The target is a histidine phosphatase family protein from Bacillaceae.

Target sequence: METYIYMIRHCESPKEGGSEKSRGLTRKGKTDASKLTKLLIDADIEVFISSPYTRAILSIEELANKIGKDILIYENFKECKFSQEDKVIPNEQVYPLVERMFLNHDYAILGGETYKQCMDRAIFELERVLSNFKGKKVAISTHGFVMTLMISFFIKNIGFDFLVETSKPDVYLLKFNGVKLTEFNRIRREV

Starting minibinder sequence: MEEIFREAYEQLERLEDENQRKAFREVIELLEAYERGEVDIDTSEAFAEARAIVEKYLGGSEEKAKELMGIVVRVNVEFFSAKGEFDPD

In silico complex, binder last:
């Protein structure tokens, strides 16, 4: 019996703010969260998991509430820490950093995680999810970089290009037999 | 922004394949239209349109399409990064 992972990149969030953990969704992000609910309400999702960050929680909150399920918070699905705590990096400064991280998996600026560190914690947690919820349909609300790393662990040639082509939100269905990926499909891309 | 388009057009002139040149020119023109406010797309839509353009001209050559997509991805990322719109989160 296969395990279904609906891997979800959170809806649009403000790019500025003092707290990485607490920043929520934009007006468009909130509207898109309702559309995400309509997309997935009939998918028979049994388990809801989110990164601890508010934007990821809010992206699936309506769906989880309508199904009557709690959202489980798993720290290891938080976005890659690109820099020191308490700062949102301006987007124009993040591009060179992210590209370098894909080129050198041991690279990080002071206070940040490397590609390898981020992948290792996310894959550790994903394998626990696959074990604990074997045969279930599971939603995981997470972030663009860490999602890309998790998918790249199982699928050759997933990398920087994949990340830049995903949207906020985005949904990928990954089907597993145990810890072996057997199917990978993009459910919806924003039009 | 002028620098990004200048460099893009210089790279266009260095492409030898006629279909790669046609595809890349259309991609640059799409970004110019976005810069002029003539289209309203986000980064994901821009990449989807760029990929459709590449397929239009290079659907018969997977290798040449893949090569051009590498260039297209870099130009799009540089453009949206300069506008503060590239976001790996």
């Amino acid at each position: 019996m296969e395990t279904y992972i609906y891997m979800i990149r959170h809806c649009e969030s403000p790019k500025e703010g003092g707290s990485e953990k607490s920043r929520g969704l934009t007006r468009k992000g909130k509207t898109d969260a309702s559309k995400l609910t309509k997309l997935l309400i009939d998918a028979d999702i049994e388990v809801f998991i989110s990164s601890p960050y508010t934007r990821a929680i809010l992206s699936i909150e309506e769906l989880a509430n309508k199904i009557g399920k709690d959202i489980l918070i798993y720290e290891n699905f938080k976005e890659c820490k690109f820099s020191q705590e308490d700062k949102v990096i301006p987007n124009e400064q993040v591009y060179p950093l992210v590209e370098r991280m894909f080129l050198n998996h041991d690279y990080a600026i002071l206070g940040g995680e490397t590609y390898k560190q981020c992948m290792d914690r996310a894959i550790f947690e994903l394998e626990r999810v696959l074990s604990n919820f074997k045969g279930k349909k599971v939603a995981i609300s997470t972030h663009g970089f860490v999602m890309t790393l998790m998918i790249s662990f199982f699928i050759k040639n997933i990398g920087f290009d994949f990340l830049v082509e995903t949207s906020k939100p985005d949904v990928y269905l990954l089907k597993f037999n145990g810890v072996k990926l057997t199917e990978f499909n993009r459910i919806r891309r924003e039009v | 922004m002028e620098e990004i388009f200048r460099e893009a057009y210089e790279q266009l002139e260095r492409l030898e394949d006629e279909n790669q040149r046609k595809a890349f020119r259309e991609v640059i023109e799409l970004l110019e239209a976005y810069e002029r406010g003539e289209v309203d797309i986000d980064t994901s839509e821009a990449f989807a349109e760029a990929r459709a353009i590449v397929e239009k001209y290079l659907g018969g050559s997977e290798e040449k399409a893949k090569e051009l997509m590498g260039i297209v991805v870099r130009v799009n990322v540089e453009f949206f990064s300069a506008k503060g719109e590239f976001d790996p989160d």

All structures and effects here are computed predictions, unconfirmed by experiment.

Problem: What do T43R, K66R and N76H do to the starting binder?

Solution: They are predicted to stabilize the complex, and this variant becomes the running best. None of the replaced residues has a lasting target contact. Now Arg43, in binder helix 3, hydrogen-bonds to the backbone of target Val164 and Thr166, while His76, in helix 4, rests against that valine. Arg66 stays unengaged, so the other two are likelier contributors.

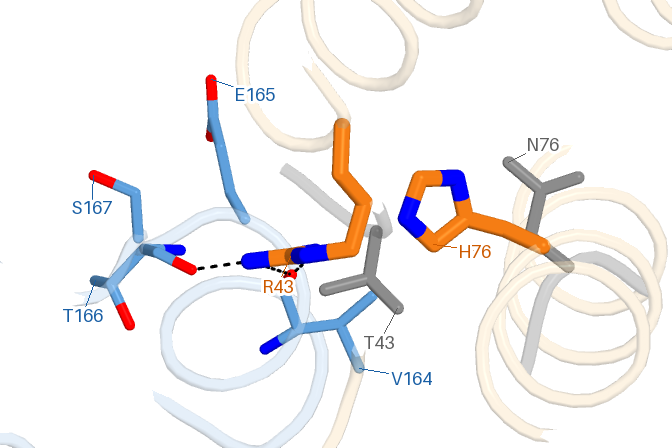
T43R and N76H near target Val164 and Thr166, with old side chains gray, new ones orange and target residues blue. Each close-up shows one of several predicted models, with close polar atoms joined by dashes; some don't hold up in repeat predictions, and the text doesn't count them.

Problem: How does the running best respond to R43K and D89I?

Solution: The pair is predicted to destabilize the complex greatly and is dropped. No reliable binding arrangement emerges. In the running best, the binder's terminal Asp89 forms salt bridges with target Arg23 and Arg55 and hydrogen bonds with His10 and His143. An isoleucine side chain can do neither, although Lys43 may share the blame.

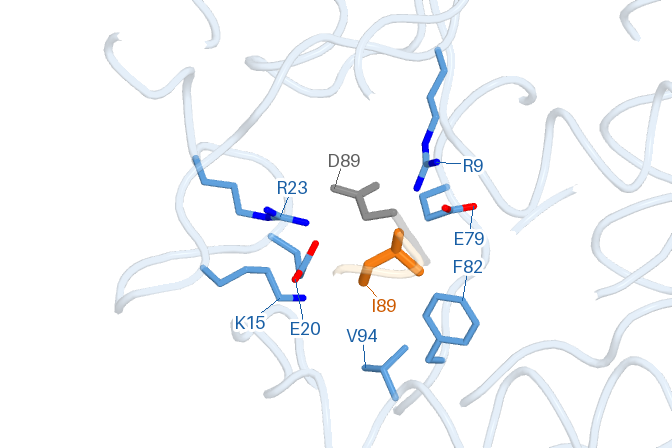
D89I near target Arg9, Glu20, Arg23 and Glu79.

Problem: What follows from S44A with R51Y?

Solution: Strong destabilization is predicted, with no dependable model of the complex, so neither is kept. Alanine lacks the hydroxyl that suits binder Ser44 to bonding with target Arg186 and the Glu165 backbone. Tyrosine lacks the charge that pairs binder Arg51 with target Asp161 and Glu165. Either loss could matter.

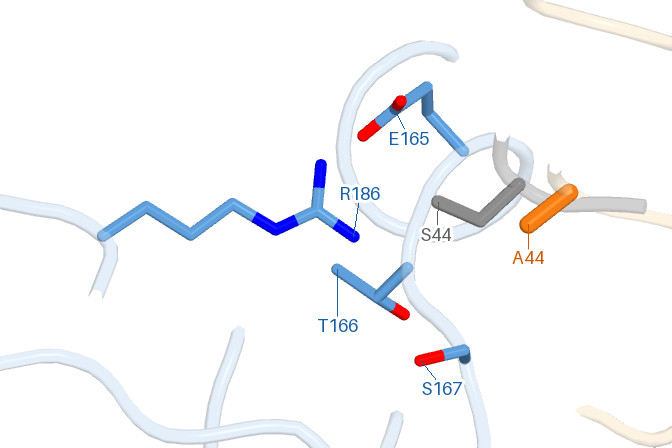
S44A beside target Glu165, Ser167 and Arg186.

Problem: How do R43L, F86Y and D87F fare?

Solution: They are predicted to destabilize the complex severely, and the running best stands. The binder's placement becomes uncertain. Hydrophobic side chains cannot reproduce its Arg43 hydrogen bonds or its Asp87 salt bridges to target Lys15 and Lys168, which may contribute.

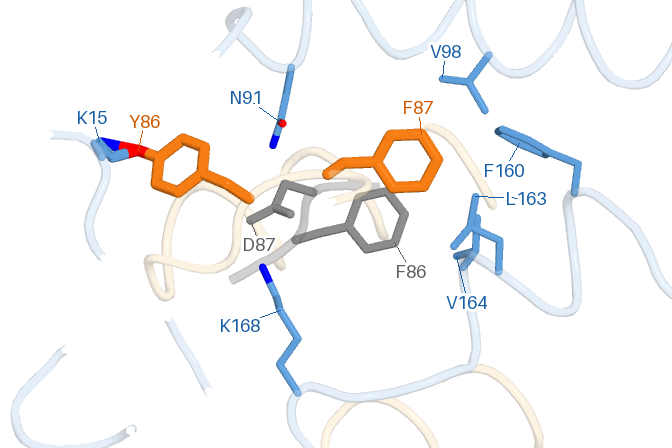
D87F and F86Y near target Lys15, Val164 and Lys168.

Problem: What is the effect of S44N, E45P and A48S?

Solution: This set is predicted to destabilize the complex sharply and is discarded. Without a trustworthy structure, the cause is conjecture: asparagine may not fit the hydrogen bonds of binder Ser44, and proline may distort helix 3.

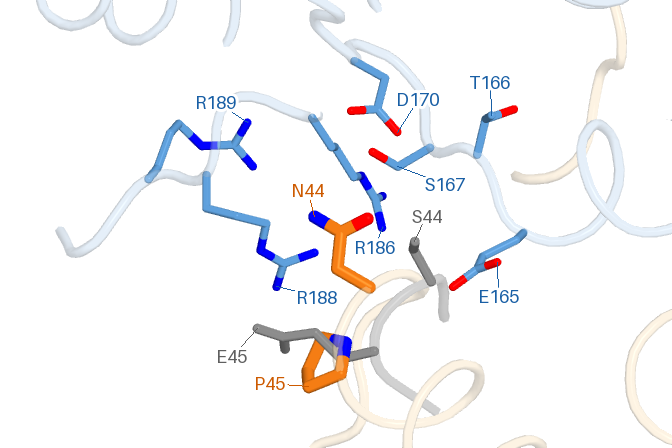
S44N and E45P overlaid on the earlier design's pose, near target Glu165, Arg186 and Arg188.

Problem: What happens with G70R and D87S?

Solution: Stabilization of the complex is predicted, and both join the running best. Binder Ser87 keeps a backbone hydrogen bond to target Arg9 but gives up the aspartate's salt bridges, and Arg70 finds no regular partner. Elsewhere, binder Asp42 gains a salt bridge to target Arg188. Contacts at the substituted positions do not explain the gain.

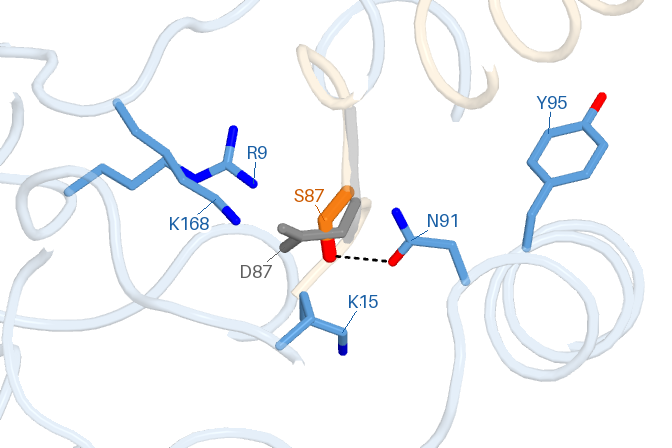
D87S near target Arg9, Lys15 and Lys168.

Problem: Where do D42A, R43D and D89T lead?

Solution: They are predicted to destabilize the complex heavily, leaving its geometry unresolved, and are rejected. The binder loses the side-chain charges pairing Asp42 with target Arg188, and Asp89 with target Lys15 and Arg23. Aspartate at 43 also cannot donate hydrogen bonds as arginine does.

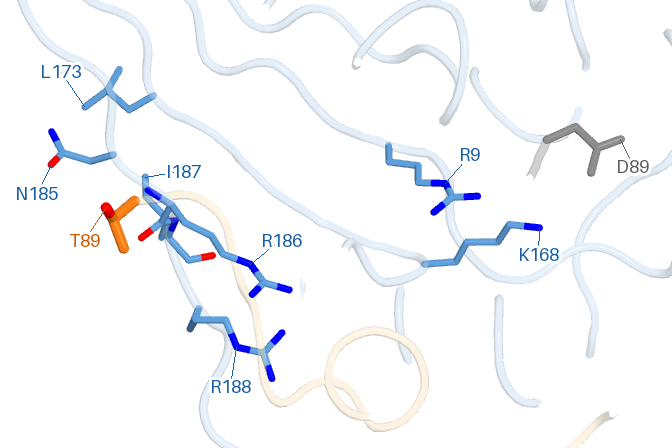
D89T overlaid on the earlier design's pose, with target Arg9, Lys168 and Arg186.

Problem: How do E85L and F86P affect the complex?

Solution: They are predicted to stabilize it and are carried forward. Where binder Glu85 has no settled contact, Leu85 lies against target Tyr95 and bonds through its backbone to Asn91. Pro86 trades the phenylalanine's contact with target Val164 for one with Lys168, plus a backbone bond to Tyr95. Leucine may help by covering the aromatic ring, and proline by stiffening the binder's tail.

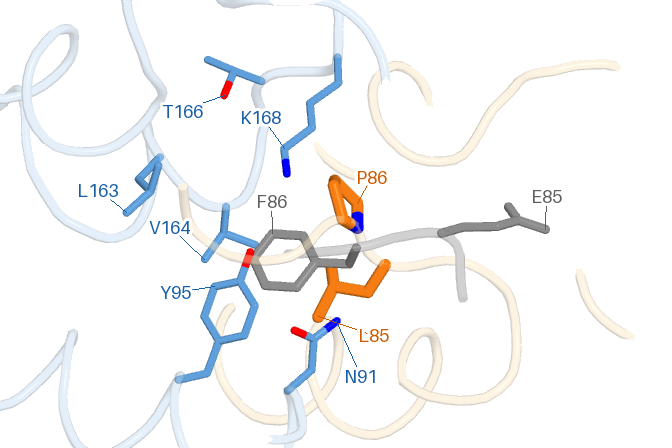
F86P and E85L near target Asn91, Tyr95 and Lys168.

Problem: What comes of V77M with D89N?

Solution: The prediction is a large destabilization with no credible docking, so the running best is unchanged. Asparagine resembles binder Asp89 in shape but lacks its charge for target Arg55 and Lys168. Methionine may also crowd the spot where binder Val77 meets target Tyr95 and Val164.

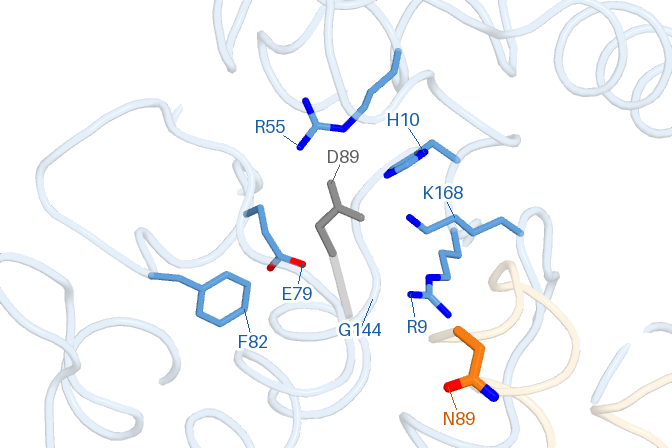
D89N overlaid on the earlier design's pose, near target His10, Arg55 and Lys168.

Problem: What do E10R, E78K, A82K and S87D do together?

Solution: The four are predicted to stabilize the complex and enter the running best. The binder's restored Asp87 forms a salt bridge with target Lys168, where serine offers hydrogen bonds. Binder Lys82 only grazes target Glu92, and the other two make no sustained contact. Binder Pro88 and Asp89 gain contacts with target Phe82 and His10, respectively, so a better-seated tail is plausible.

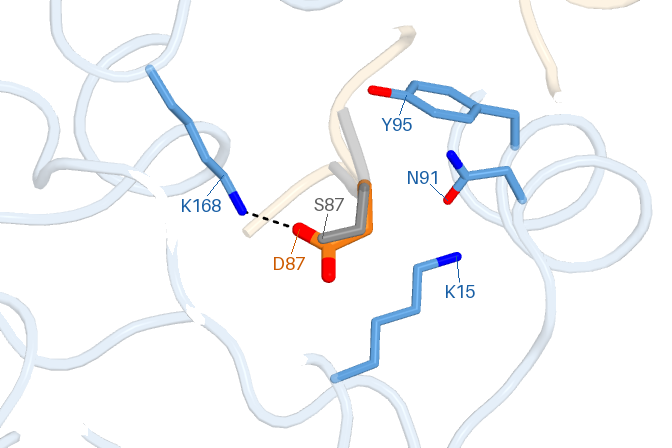
S87D near target Lys15, Tyr95 and Lys168.

Problem: How does a variant with S44Y and K82H compare?

Solution: It is predicted to destabilize the complex greatly and is set aside. Binder Tyr44 leans on target Thr166 and Ser167 but loses the serine's hydrogen bonds, while His82 is unengaged. The binder's Asp42 salt bridge and some Arg43 bonds also vanish, suggesting that the bulky ring displaces its neighbours.

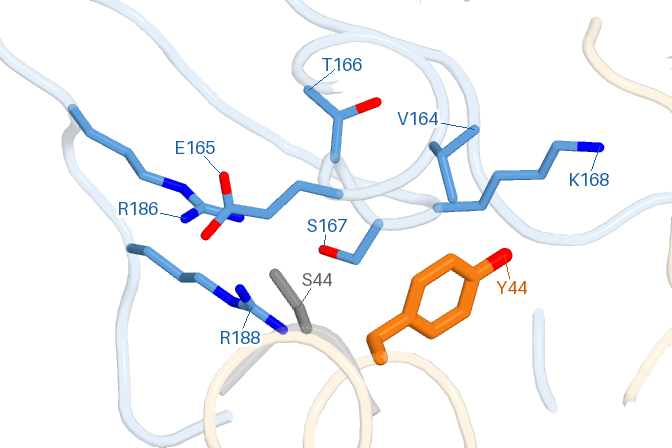
S44Y beside target Glu165, Thr166, Ser167 and Arg186.

Problem: What results from A48Q and R74K?

Solution: The pair is predicted to destabilize the complex and is not retained. Binder Gln48 hydrogen-bonds to target Glu165, which alanine hardly reaches, but Lys74 loses the arginine's salt bridge to target Glu99. Lysine's shorter reach may cost more than the new bond returns.

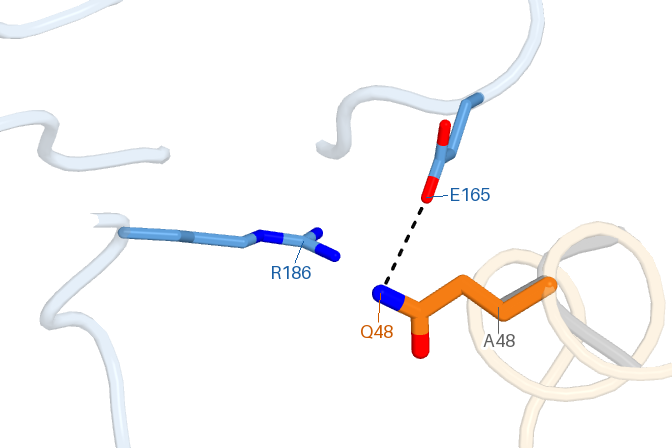
A48Q beside target Glu165 and Arg186.

Problem: What about R43E, R51E, V77M and L85F?

Solution: Severe destabilization is predicted, and none is kept. The binder cannot be placed reliably, but charge reversal is a likely factor: its Glu51 would face target Asp161 and Glu165, and its Glu43 side chain could not donate bonds to the target backbone.

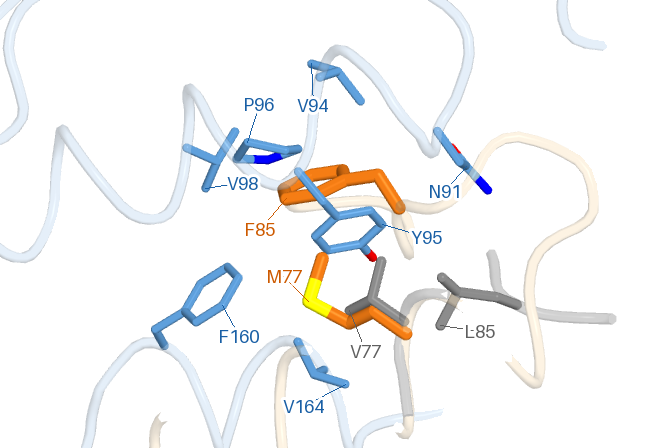
L85F and V77M overlaid on the earlier design's pose, near target Asn91, Tyr95 and Val164.

Problem: How does the complex respond to D42W, F47K and A48I?

Solution: They are predicted to destabilize it strongly and are dropped. No convincing structure results. Tryptophan cannot replace the salt bridge to target Arg188, and lysine probably fills in poorly for binder Phe47, whose ring lies across target Asp161, Val164 and Glu165.

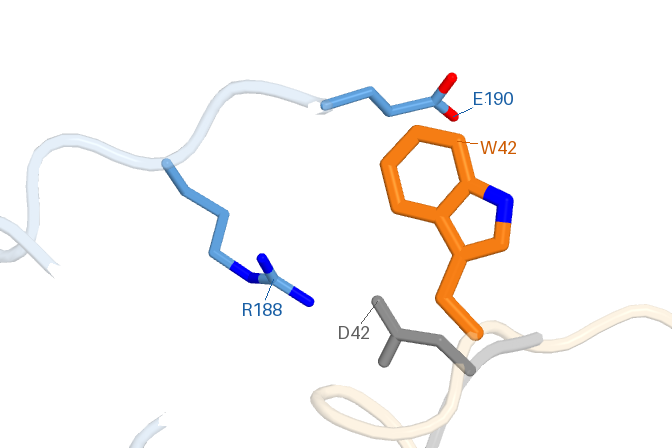
D42W overlaid on the earlier design's pose, near target Arg188 and Glu190.

Problem: What do M69Q, V77M, S81M and D89S bring?

Solution: They are predicted to destabilize the complex markedly, so the running best holds. Binder Gln69, Met77 and Met81 add contacts with target Glu165, Phe160 and Asn91, respectively. However, Ser89 loses the aspartate's links to target His10, Arg55, His143 and Gly144, and binder positions 42 to 44 shed bonds too. These losses appear to outweigh the additions.

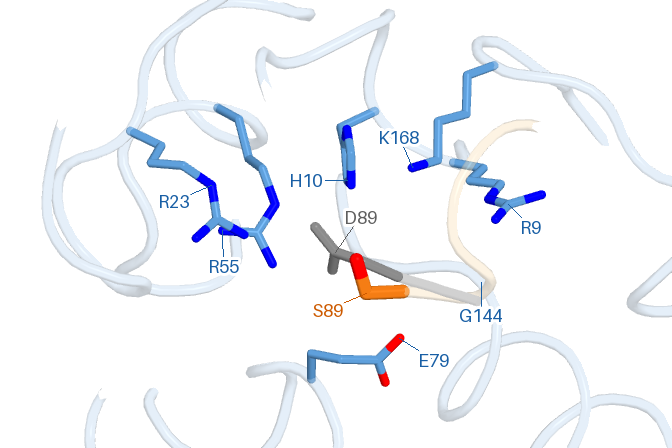
D89S near target Arg9, His10, Arg55 and Glu79.

Problem: How do S44L, R51K and R74Y turn out?

Solution: A large destabilization is predicted, with the binder's position in doubt, and all three are discarded. Its Leu44 has no hydroxyl for target Arg186, and its Tyr74 no charge for target Glu99. Lys51 keeps a positive charge, but its own effect cannot be separated.

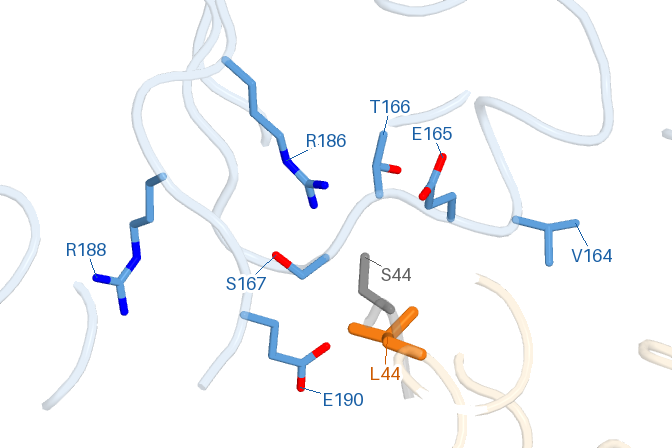
S44L beside target Glu165, Ser167 and Arg186.

Problem: What is the outcome of A48R with L85Y?

Solution: The pair is predicted to destabilize the complex greatly and is rejected. Binder Arg48 gains salt bridges to target Glu165 and Asp170, and Tyr85 adds hydrogen bonds to target Tyr95 and Val164. Yet Arg48 also approaches the target's positive Arg186, and binder Asp42, Arg43 and Ser44 each lose a contact. The new bonds may come at the expense of that network.

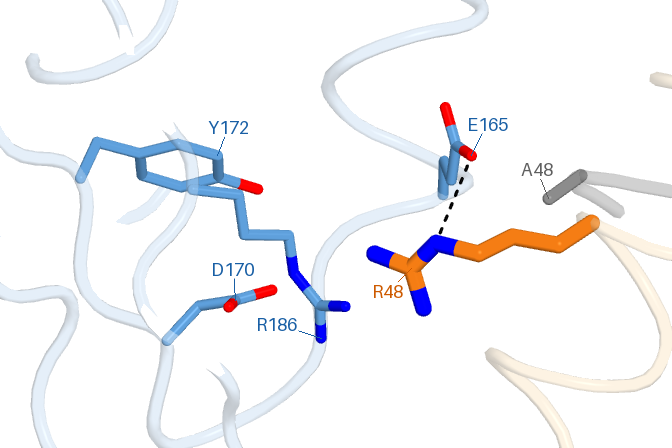
A48R near target Glu165, Asp170 and Arg186.

Problem: What changes with R43Q and D89N?

Solution: These substitutions are predicted to destabilize the complex sharply and are left out. Binder Gln43 merely brushes target Val164 and Thr166, where arginine bonds to the backbone. Binder Asn89 finds other partners, including target Glu20, but loses Arg55 and His143. Polarity without charge seems insufficient at one or both positions.

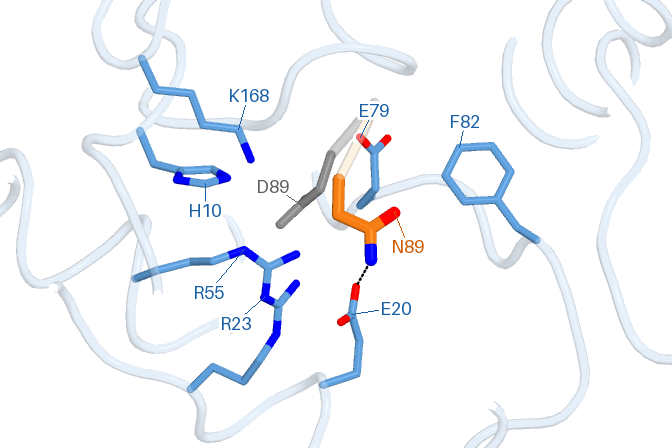
D89N near target His10, Glu20, Arg55 and Lys168.

The best design overall carries T43R, K66R, N76H, G70R, E85L, F86P, E10R, E78K and A82K, with position 87 back at aspartate. Its complex is predicted to be far more stable than the starting one.

Final sequence: MEEIFREAYRQLERLEDENQRKAFREVIELLEAYERGEVDIDRSEAFAEARAIVEKYLGGSEEKARELMRIVVRVHVKFFSKKGLPDPD

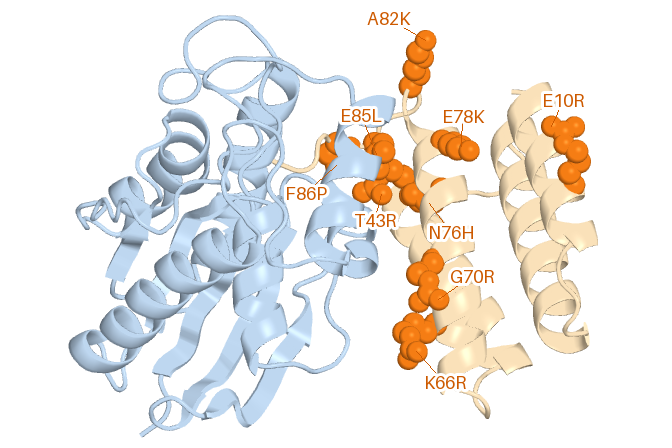
The whole final complex, with the target pale blue, the binder pale orange and side chains that differ from the start as orange spheres.

The predictions favor a binder that holds this target in three places, although no substitution is tested alone. The first is a polar network around binder helix 3. Arg43 and a small Ser44 hydrogen-bond to the target backbone from Val164 to Thr166, acidic Asp42 and Glu45 pair with target Arg188, and Arg51 pairs with target Asp161 and Glu165.

The second is a largely nonpolar patch, where binder Phe47, Val73, His76 and Val77 surround target Val164. Nearby, binder Arg74 supplies a long, positive side chain for target Glu99.

The third is the binder's tail. Leu85, Pro86 and Pro88 provide nonaromatic packing around target Tyr95 and Lys168, and a negative Asp89 reaches target His10, Arg55 and His143. Binder position 87 is more forgiving, with both serine and aspartate appearing in favored variants.

The predictions disfavor every variant that replaces binder Arg43, Ser44, Arg51, Arg74 or Asp89, enlarges Ala48, puts methionine at 77 or places an aromatic ring at 85. They favor preserving the established polar contacts over adding new ones that disturb them.